Interviewer: A phenylalanine sits on a strand of the target, just beyond a pair of glycines. The protein is a lipoate-protein ligase from the TACK group, or possibly one domain of it.

The target sequence: MGRCLIRREKEVDVIVEVDSGVIKRVLIGGDFFAFPEGRIDELQFRLIGAHVEEVRRIAESVLRNCEIVGVEKSDIIEALEKASSDN

The starting minibinder: MLEKYRKELERFEKENAFKSEENFFDFLEFVADFAEDLLSLPDISEDKFMKAFKLRSSARGAATLIEEGYSPSELAYYFNKLKKKIRPLLQ

Predicted complex (target, then binder):
Amino acid sequence: MGRCLIRREKEVDVIVEVDSGVIKRVLIGGDFFAFPEGRIDELQFRLIGAHVEEVRRIAESVLRNCEIVGVEKSDIIEALEKASSDN
Amino acid sequence: MLEKYRKELERFEKENAFKSEENFFDFLEFVADFAEDLLSLPDISEDKFMKAFKLRSSARGAATLIEEGYSPSELAYYFNKLKKKIRPLLQ
């Protein structure tokens, strides 16, 4: 199980469980809010069952039309990639 | 201990914490502290861990919204939303 914490002014905290290159569980949280509400839950759902090499593509797609307050979209994507590869 | 958090929730409910920004920030801090204590339990179940993780993020995210100037006109909505998430974890 890999975990990544990115700390700037606000935190991104991501936990990813990987089995044979496939994401089995993912938790995304931190000191931020996403509009529309529920977009982070959608991202978590879409990542379950995906291969780790698809993480950036899926995250960029799901987050394309949302607004993130507190952190950058890239912070979330980088945290997901690091947590996925450090399993 | 769970009992201290049950008493604190009752206090925030009785005082209508959502009616002032200051009291609402105190409520958000209480929610985050409770979630943090749950996350620190050595034998916490996976289900409870996931719920506590999300609860902490919900409280911290709400605080960030208010700090960034998003109107607190719906404080009652967020108060009730977080209260619904807290109650199952106080059992």

How do the two meet?

Designer: Mainly through the binder's third helix, which runs across the target's strands from Ile15 and Leu27, over Gly29 and Gly30, to that phenylalanine, Phe33. Every structure and every effect on binding here is a computational prediction rather than a measurement. Edits are always to the binder, and each variant is compared with the parent sequence, the best design so far.

Interviewer: Do arginine 56 to tyrosine and arginine 60 to methionine together make a stronger predicted partner?

Designer: No, a weaker one. The arginines form salt bridges with the target's Asp13, Glu11 and Asp31, and only Met60's contact with Asp31 remains. This acidic patch probably favors positive charge, though neither edit is tested alone.

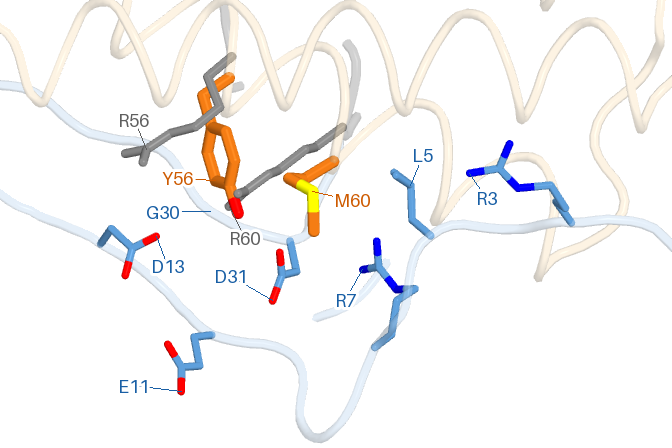
Arginine 56 to tyrosine and arginine 60 to methionine near the target's Glu11, Asp13 and Asp31, with old side chains gray, new ones orange and target residues blue. Here and below, any dashes link polar atoms that lie close in one sampled model; the text counts only contacts that most of the models share.

Interviewer: Could glycine 61 to alanine cost some predicted grip?

Designer: Yes, it loosens. Gly61 just grazes the target's Gly30, Phe32 and Phe33. Alanine rests against Phe33, but the binder's Phe53 and Leu65 each lose a contact, suggesting that even a methyl group props the helix away.

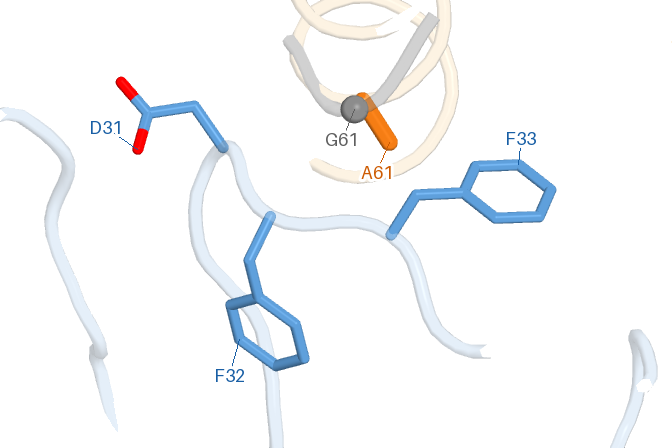
Glycine 61 to alanine beside the target's Asp31, Phe32 and Phe33.

Interviewer: Do glycine 61 to methionine and leucine 65 to phenylalanine weaken or strengthen the modelled grip?

Designer: They weaken it greatly, leaving no reliable placement for the binder. Leu65 normally nestles among the target's Phe33, Phe35 and Val69. Crowding is plausible, from either edit or both.

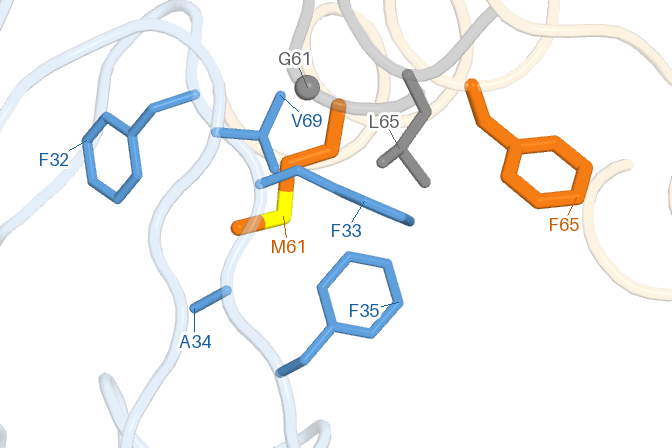
Glycine 61 to methionine and leucine 65 to phenylalanine near the target's Phe33, Phe35 and Val69.

Interviewer: Is a stronger partner expected from serine 57 to asparagine with arginine 60 to tyrosine?

Designer: No, a far weaker one. Asn57 keeps serine's hydrogen bond to the target's Gly30 backbone and adds one to Ile28. But Tyr60 trades salt bridges for contact with the target's Arg8 and Gly30, and the binder's Phe53 slips off Asp13 and Ile15. Lost charge and added bulk may both contribute.

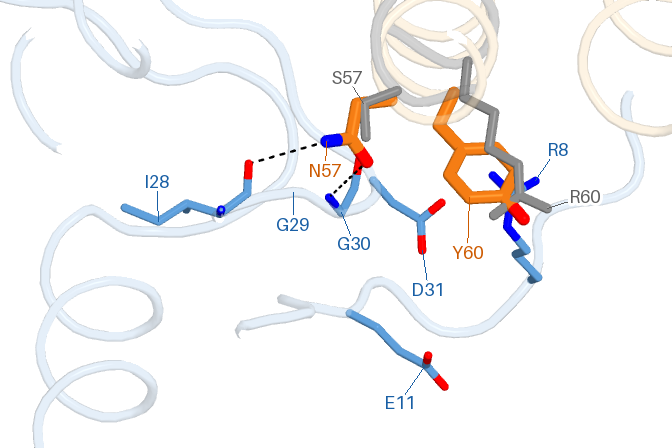
Serine 57 to asparagine and arginine 60 to tyrosine near the target's Arg8, Gly30 and Asp31.

Interviewer: Could leucine 2 to isoleucine loosen the computed grip?

Designer: No, it stays about the same. Neither side chain, in the first helix, engages the target.

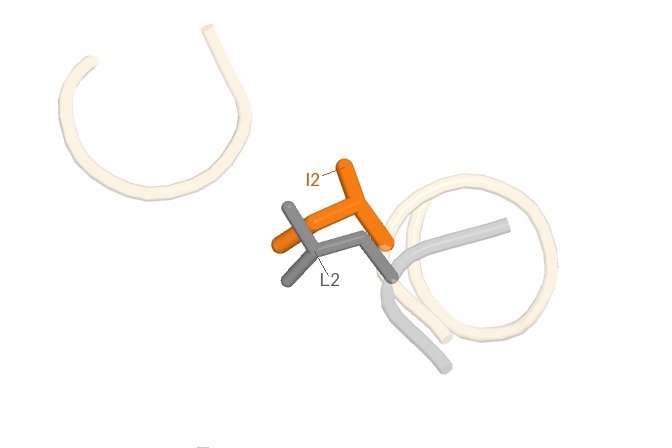
Leucine 2 to isoleucine, with no target residue close enough to draw.

Interviewer: Does tyrosine 78 to tryptophan weaken or strengthen predicted binding?

Designer: Neither, essentially. The larger ring, on the fourth helix, lies against the target's Phe33, which tyrosine only brushes, yet that brings no clear benefit.

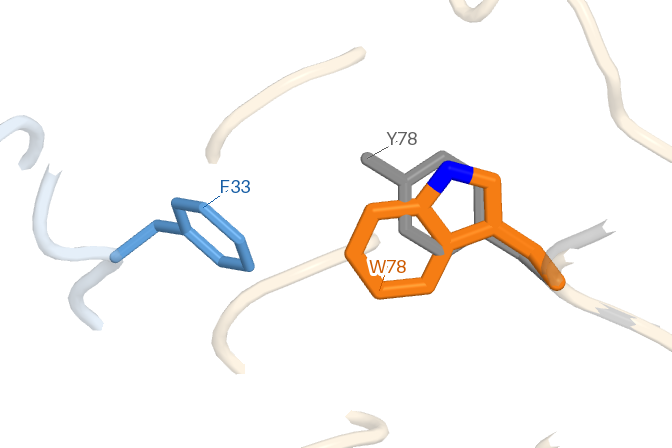
Tyrosine 78 to tryptophan beside the target's Phe33.

Interviewer: Does phenylalanine 12 to leucine give a stronger modelled partner?

Designer: No, an equivalent one. This first-helix position is off the interface. The binder's Tyr70 loses its hold on the target's Glu67 and Val69, apparently at little cost.

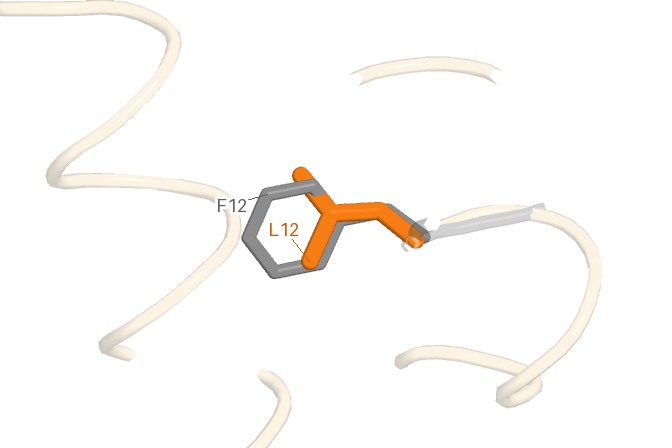
Phenylalanine 12 to leucine, with the old binder laid onto the new pose and no target residue nearby.

Interviewer: Could phenylalanine 49 to aspartate cost predicted grip?

Designer: No, it stays much as before. The ring covers the target's Ile15 and Leu27, and aspartate gives up both, so this end of the helix seems to contribute little.

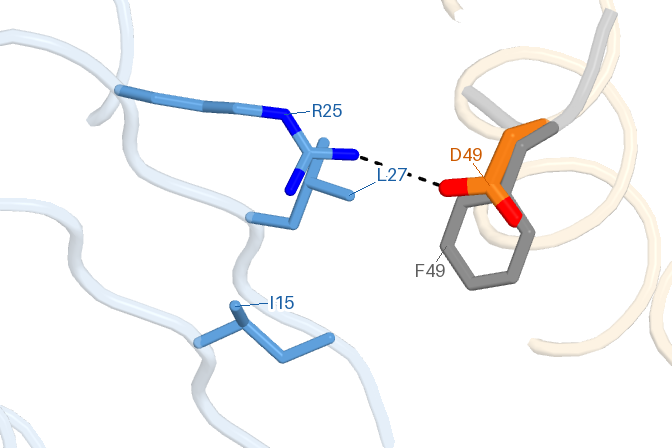
Phenylalanine 49 to aspartate near the target's Ile15, Arg25 and Leu27.

Interviewer: Do glycine 61 to asparagine and threonine 64 to glutamine weaken or strengthen the expected grip?

Designer: They weaken it sharply, and the complex cannot be modelled with confidence. In the parent sequence, Thr64 hydrogen-bonds to the target's Asp31 backbone and touches Val69. Crowding at 61 would fit the earlier variants, but the glutamine may hurt too.

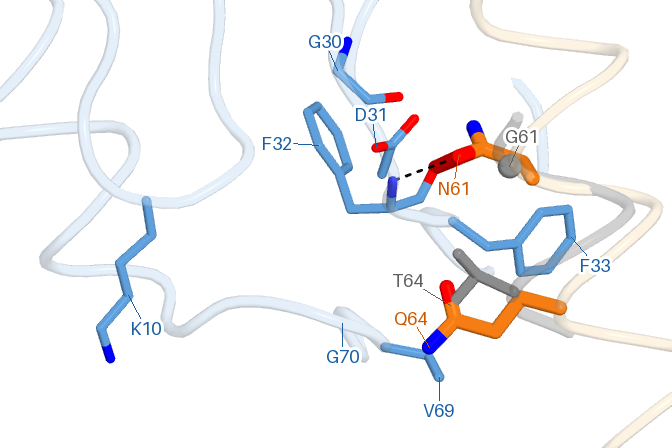
Glycine 61 to asparagine and threonine 64 to glutamine near the target's Asp31, Phe33 and Val69.

Interviewer: Do phenylalanine 25 to tyrosine and alanine 62 to leucine make a stronger predicted partner?

Designer: Yes, a stronger one, and this becomes the parent sequence. Leu62 presses against the target's Phe33, which alanine hardly reaches, while the binder's Arg60 takes over the target's Asp13 from Arg56. Position 25, in the second helix, has no lasting target contact either way. Better hydrophobic cover is a plausible reason, but the edits come as a pair.

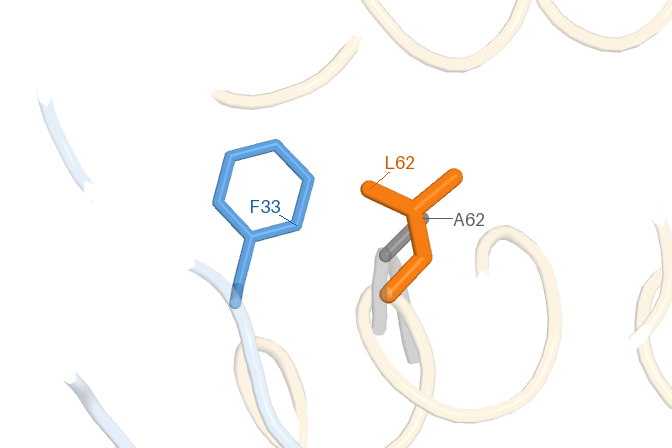
Alanine 62 to leucine beside the target's Phe33.

Interviewer: Could phenylalanine 53 to threonine cost modelled grip?

Designer: Yes, a great deal, and no dependable binding arrangement emerges. The ring spans the target's Asp13, Ile15, Leu27, Ile28 and Gly29. A small polar side chain presumably cannot cover that surface.

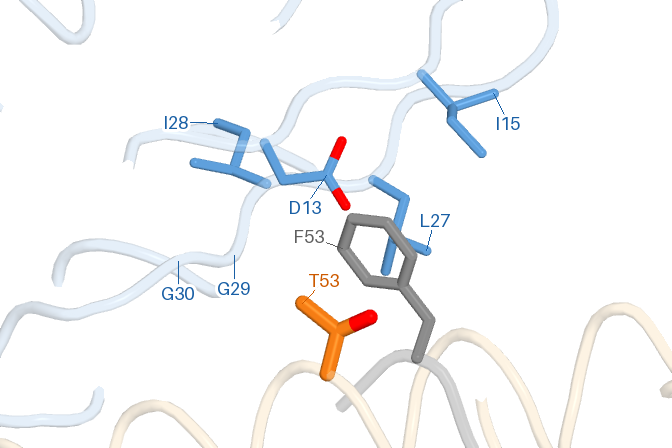
Phenylalanine 53 to threonine near the target's Ile15, Leu27 and Gly29.

Interviewer: Does alanine 63 to methionine weaken or strengthen the computed grip?

Designer: It strengthens it, so the edit joins the parent sequence. Alanine falls short of the target, whereas methionine lies along its Arg8. That arginine also gains hydrogen bonds to the binder's Thr64 and Arg60 backbone, and a salt bridge to the binder's Glu67. Methionine may steady it for these partners, outweighing Arg60's lost bridge to the target's Glu11.

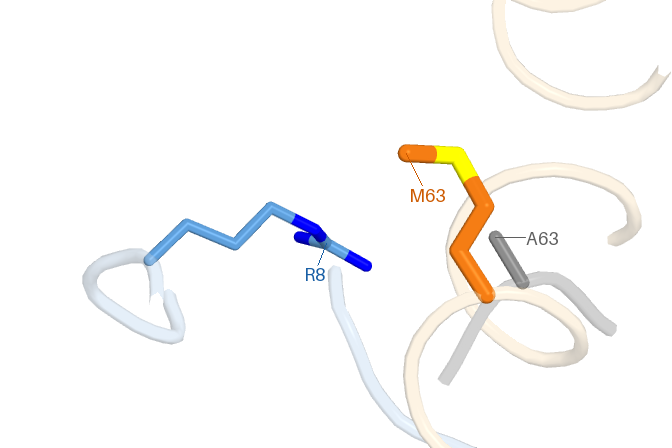
Alanine 63 to methionine beside the target's Arg8.

Interviewer: Is phenylalanine 53 to isoleucine predicted to give a stronger partner?

Designer: No, a much weaker one. Of the ring's contacts, isoleucine keeps only the target's Leu27, and the binder's Met63 comes off Arg8. Hydrophobicity alone seems insufficient where a broad, flat ring fits.

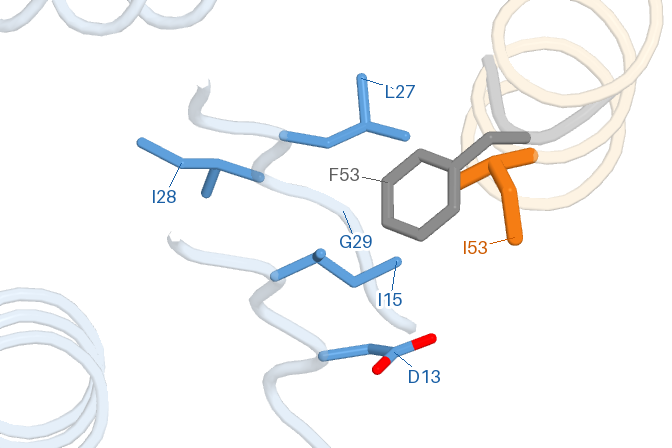
Phenylalanine 53 to isoleucine near the target's Ile15, Leu27 and Gly29.

Interviewer: Could leucine 65 to threonine loosen the expected grip?

Designer: Yes, severely. Threonine still meets the target's Phe33 and Val69 but misses Phe35, and several contacts with Arg8 disappear. It is probably too short and polar for this hydrophobic cluster.

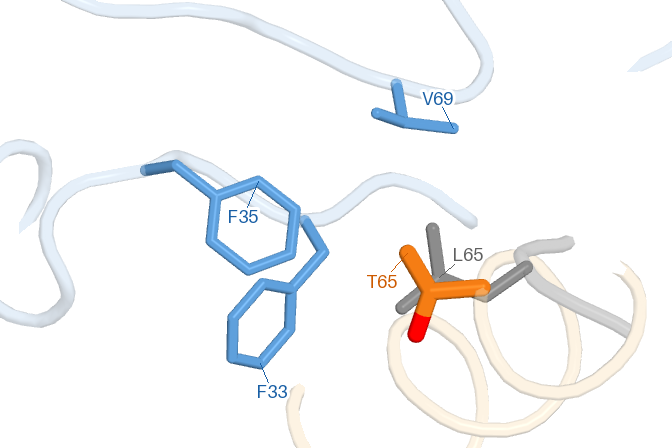
Leucine 65 to threonine among the target's Phe33, Phe35 and Val69.

Interviewer: Does methionine 50 to lysine weaken or strengthen the predicted grip?

Designer: Neither, essentially. Both touch the target's Leu27, and lysine's carbon chain can probably stand in for methionine's.

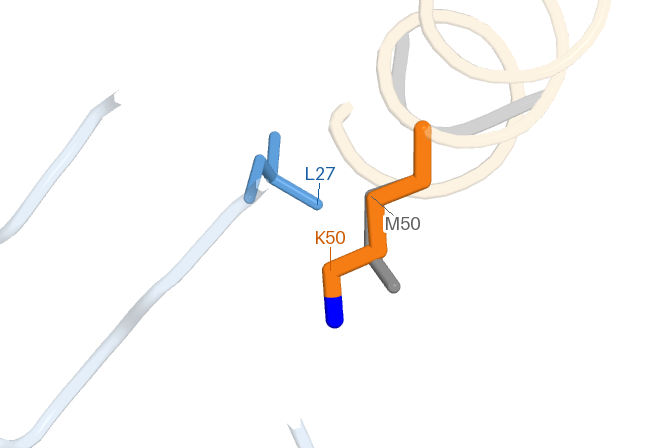
Methionine 50 to lysine beside the target's Leu27.

Interviewer: Does aspartate 33 to glutamate make a stronger computed partner?

Designer: No, an equivalent one. This second-helix position keeps its charge, and neither side chain settles against the target.

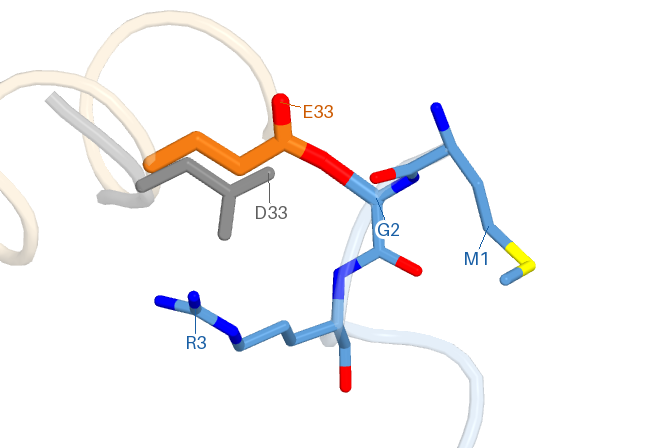
Aspartate 33 to glutamate near the target's Met1, Gly2 and Arg3.

Interviewer: Could lysine 4 to glutamate cost modelled grip?

Designer: No, it holds about level. The charge reversal is away from the interface. The binder's Arg60 regains its bridge to the target's Glu11, without evident benefit.

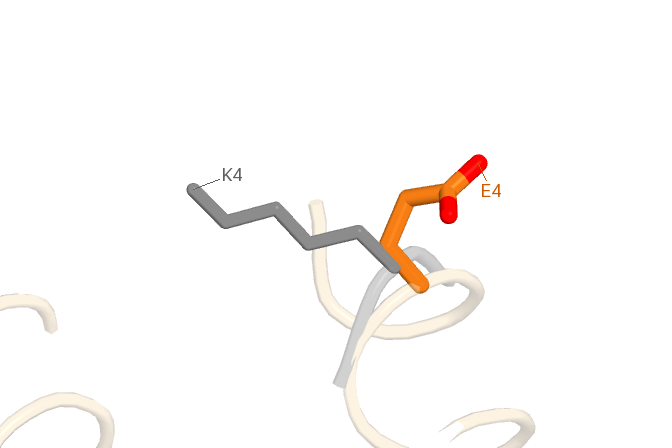
Lysine 4 to glutamate, with no target residue within drawing range.

Interviewer: Do phenylalanine 49 to methionine and serine 57 to tyrosine weaken or strengthen predicted binding?

Designer: They weaken it. Met49 keeps the target's Leu27 but loses Ile15. Tyr57 hydrogen-bonds to the target's Glu11 and Asp13, yet serine's backbone bond to Gly30 goes, and the binder's Arg60 and Met63 leave Arg8. Since position 49 tolerates aspartate, tyrosine's bulk is the likelier cause, though it is not isolated.

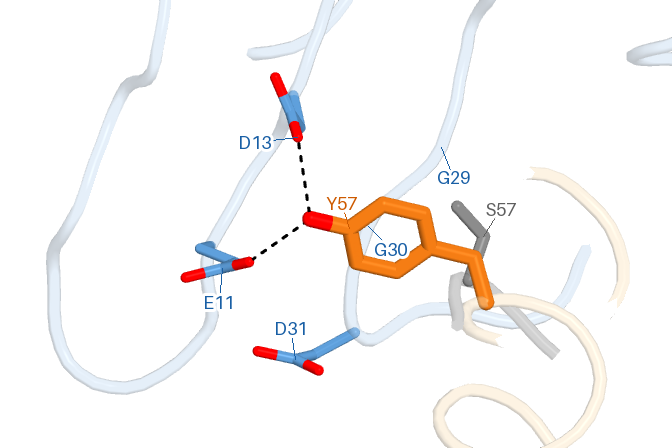
Serine 57 to tyrosine near the target's Glu11, Asp13, Gly29 and Gly30.

Interviewer: Which design comes out best overall?

Designer: The one carrying phenylalanine 25 to tyrosine, alanine 62 to leucine and alanine 63 to methionine. It is predicted to bind far better than the start, with a confidently modelled interface in which Tyr25 also hydrogen-bonds to the target's Arg8.

Its sequence: MLEKYRKELERFEKENAFKSEENFYDFLEFVADFAEDLLSLPDISEDKFMKAFKLRSSARGLMTLIEEGYSPSELAYYFNKLKKKIRPLLQ

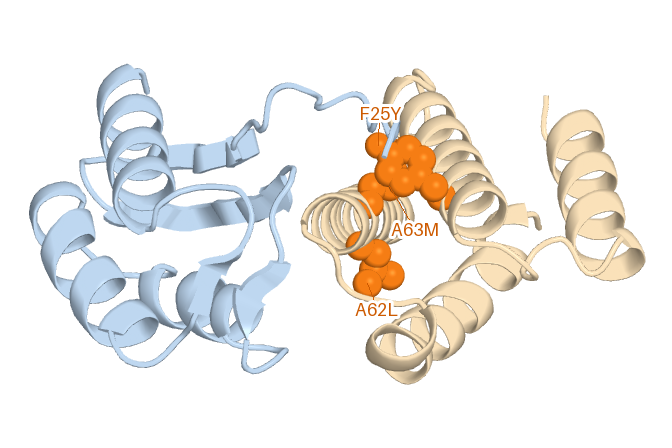
The final complex, target pale blue and binder pale orange, with side chains that differ from the start as orange spheres.

Interviewer: What does this target want from a binder?

Designer: The predictions favor a close-lying helix with two hydrophobic anchors: Phe53 over the target's Ile15, Leu27 and Gly29, and Leu65 among its Phe33, Phe35 and Val69. Between them, they favor glycine at 61 and methionine at 63, where the binder's Thr64 and Glu67 help hold the target's Arg8. On evidence from paired edits, they also favor a small serine at 57, arginines at 56 and 60 facing the acidic patch, and leucine at 62 against the target's Phe33. Positions 49 and 50 appear tolerant. Avoid shrinking either anchor, adding bulk at 57 or 61, or stripping positive charge from the middle of the helix.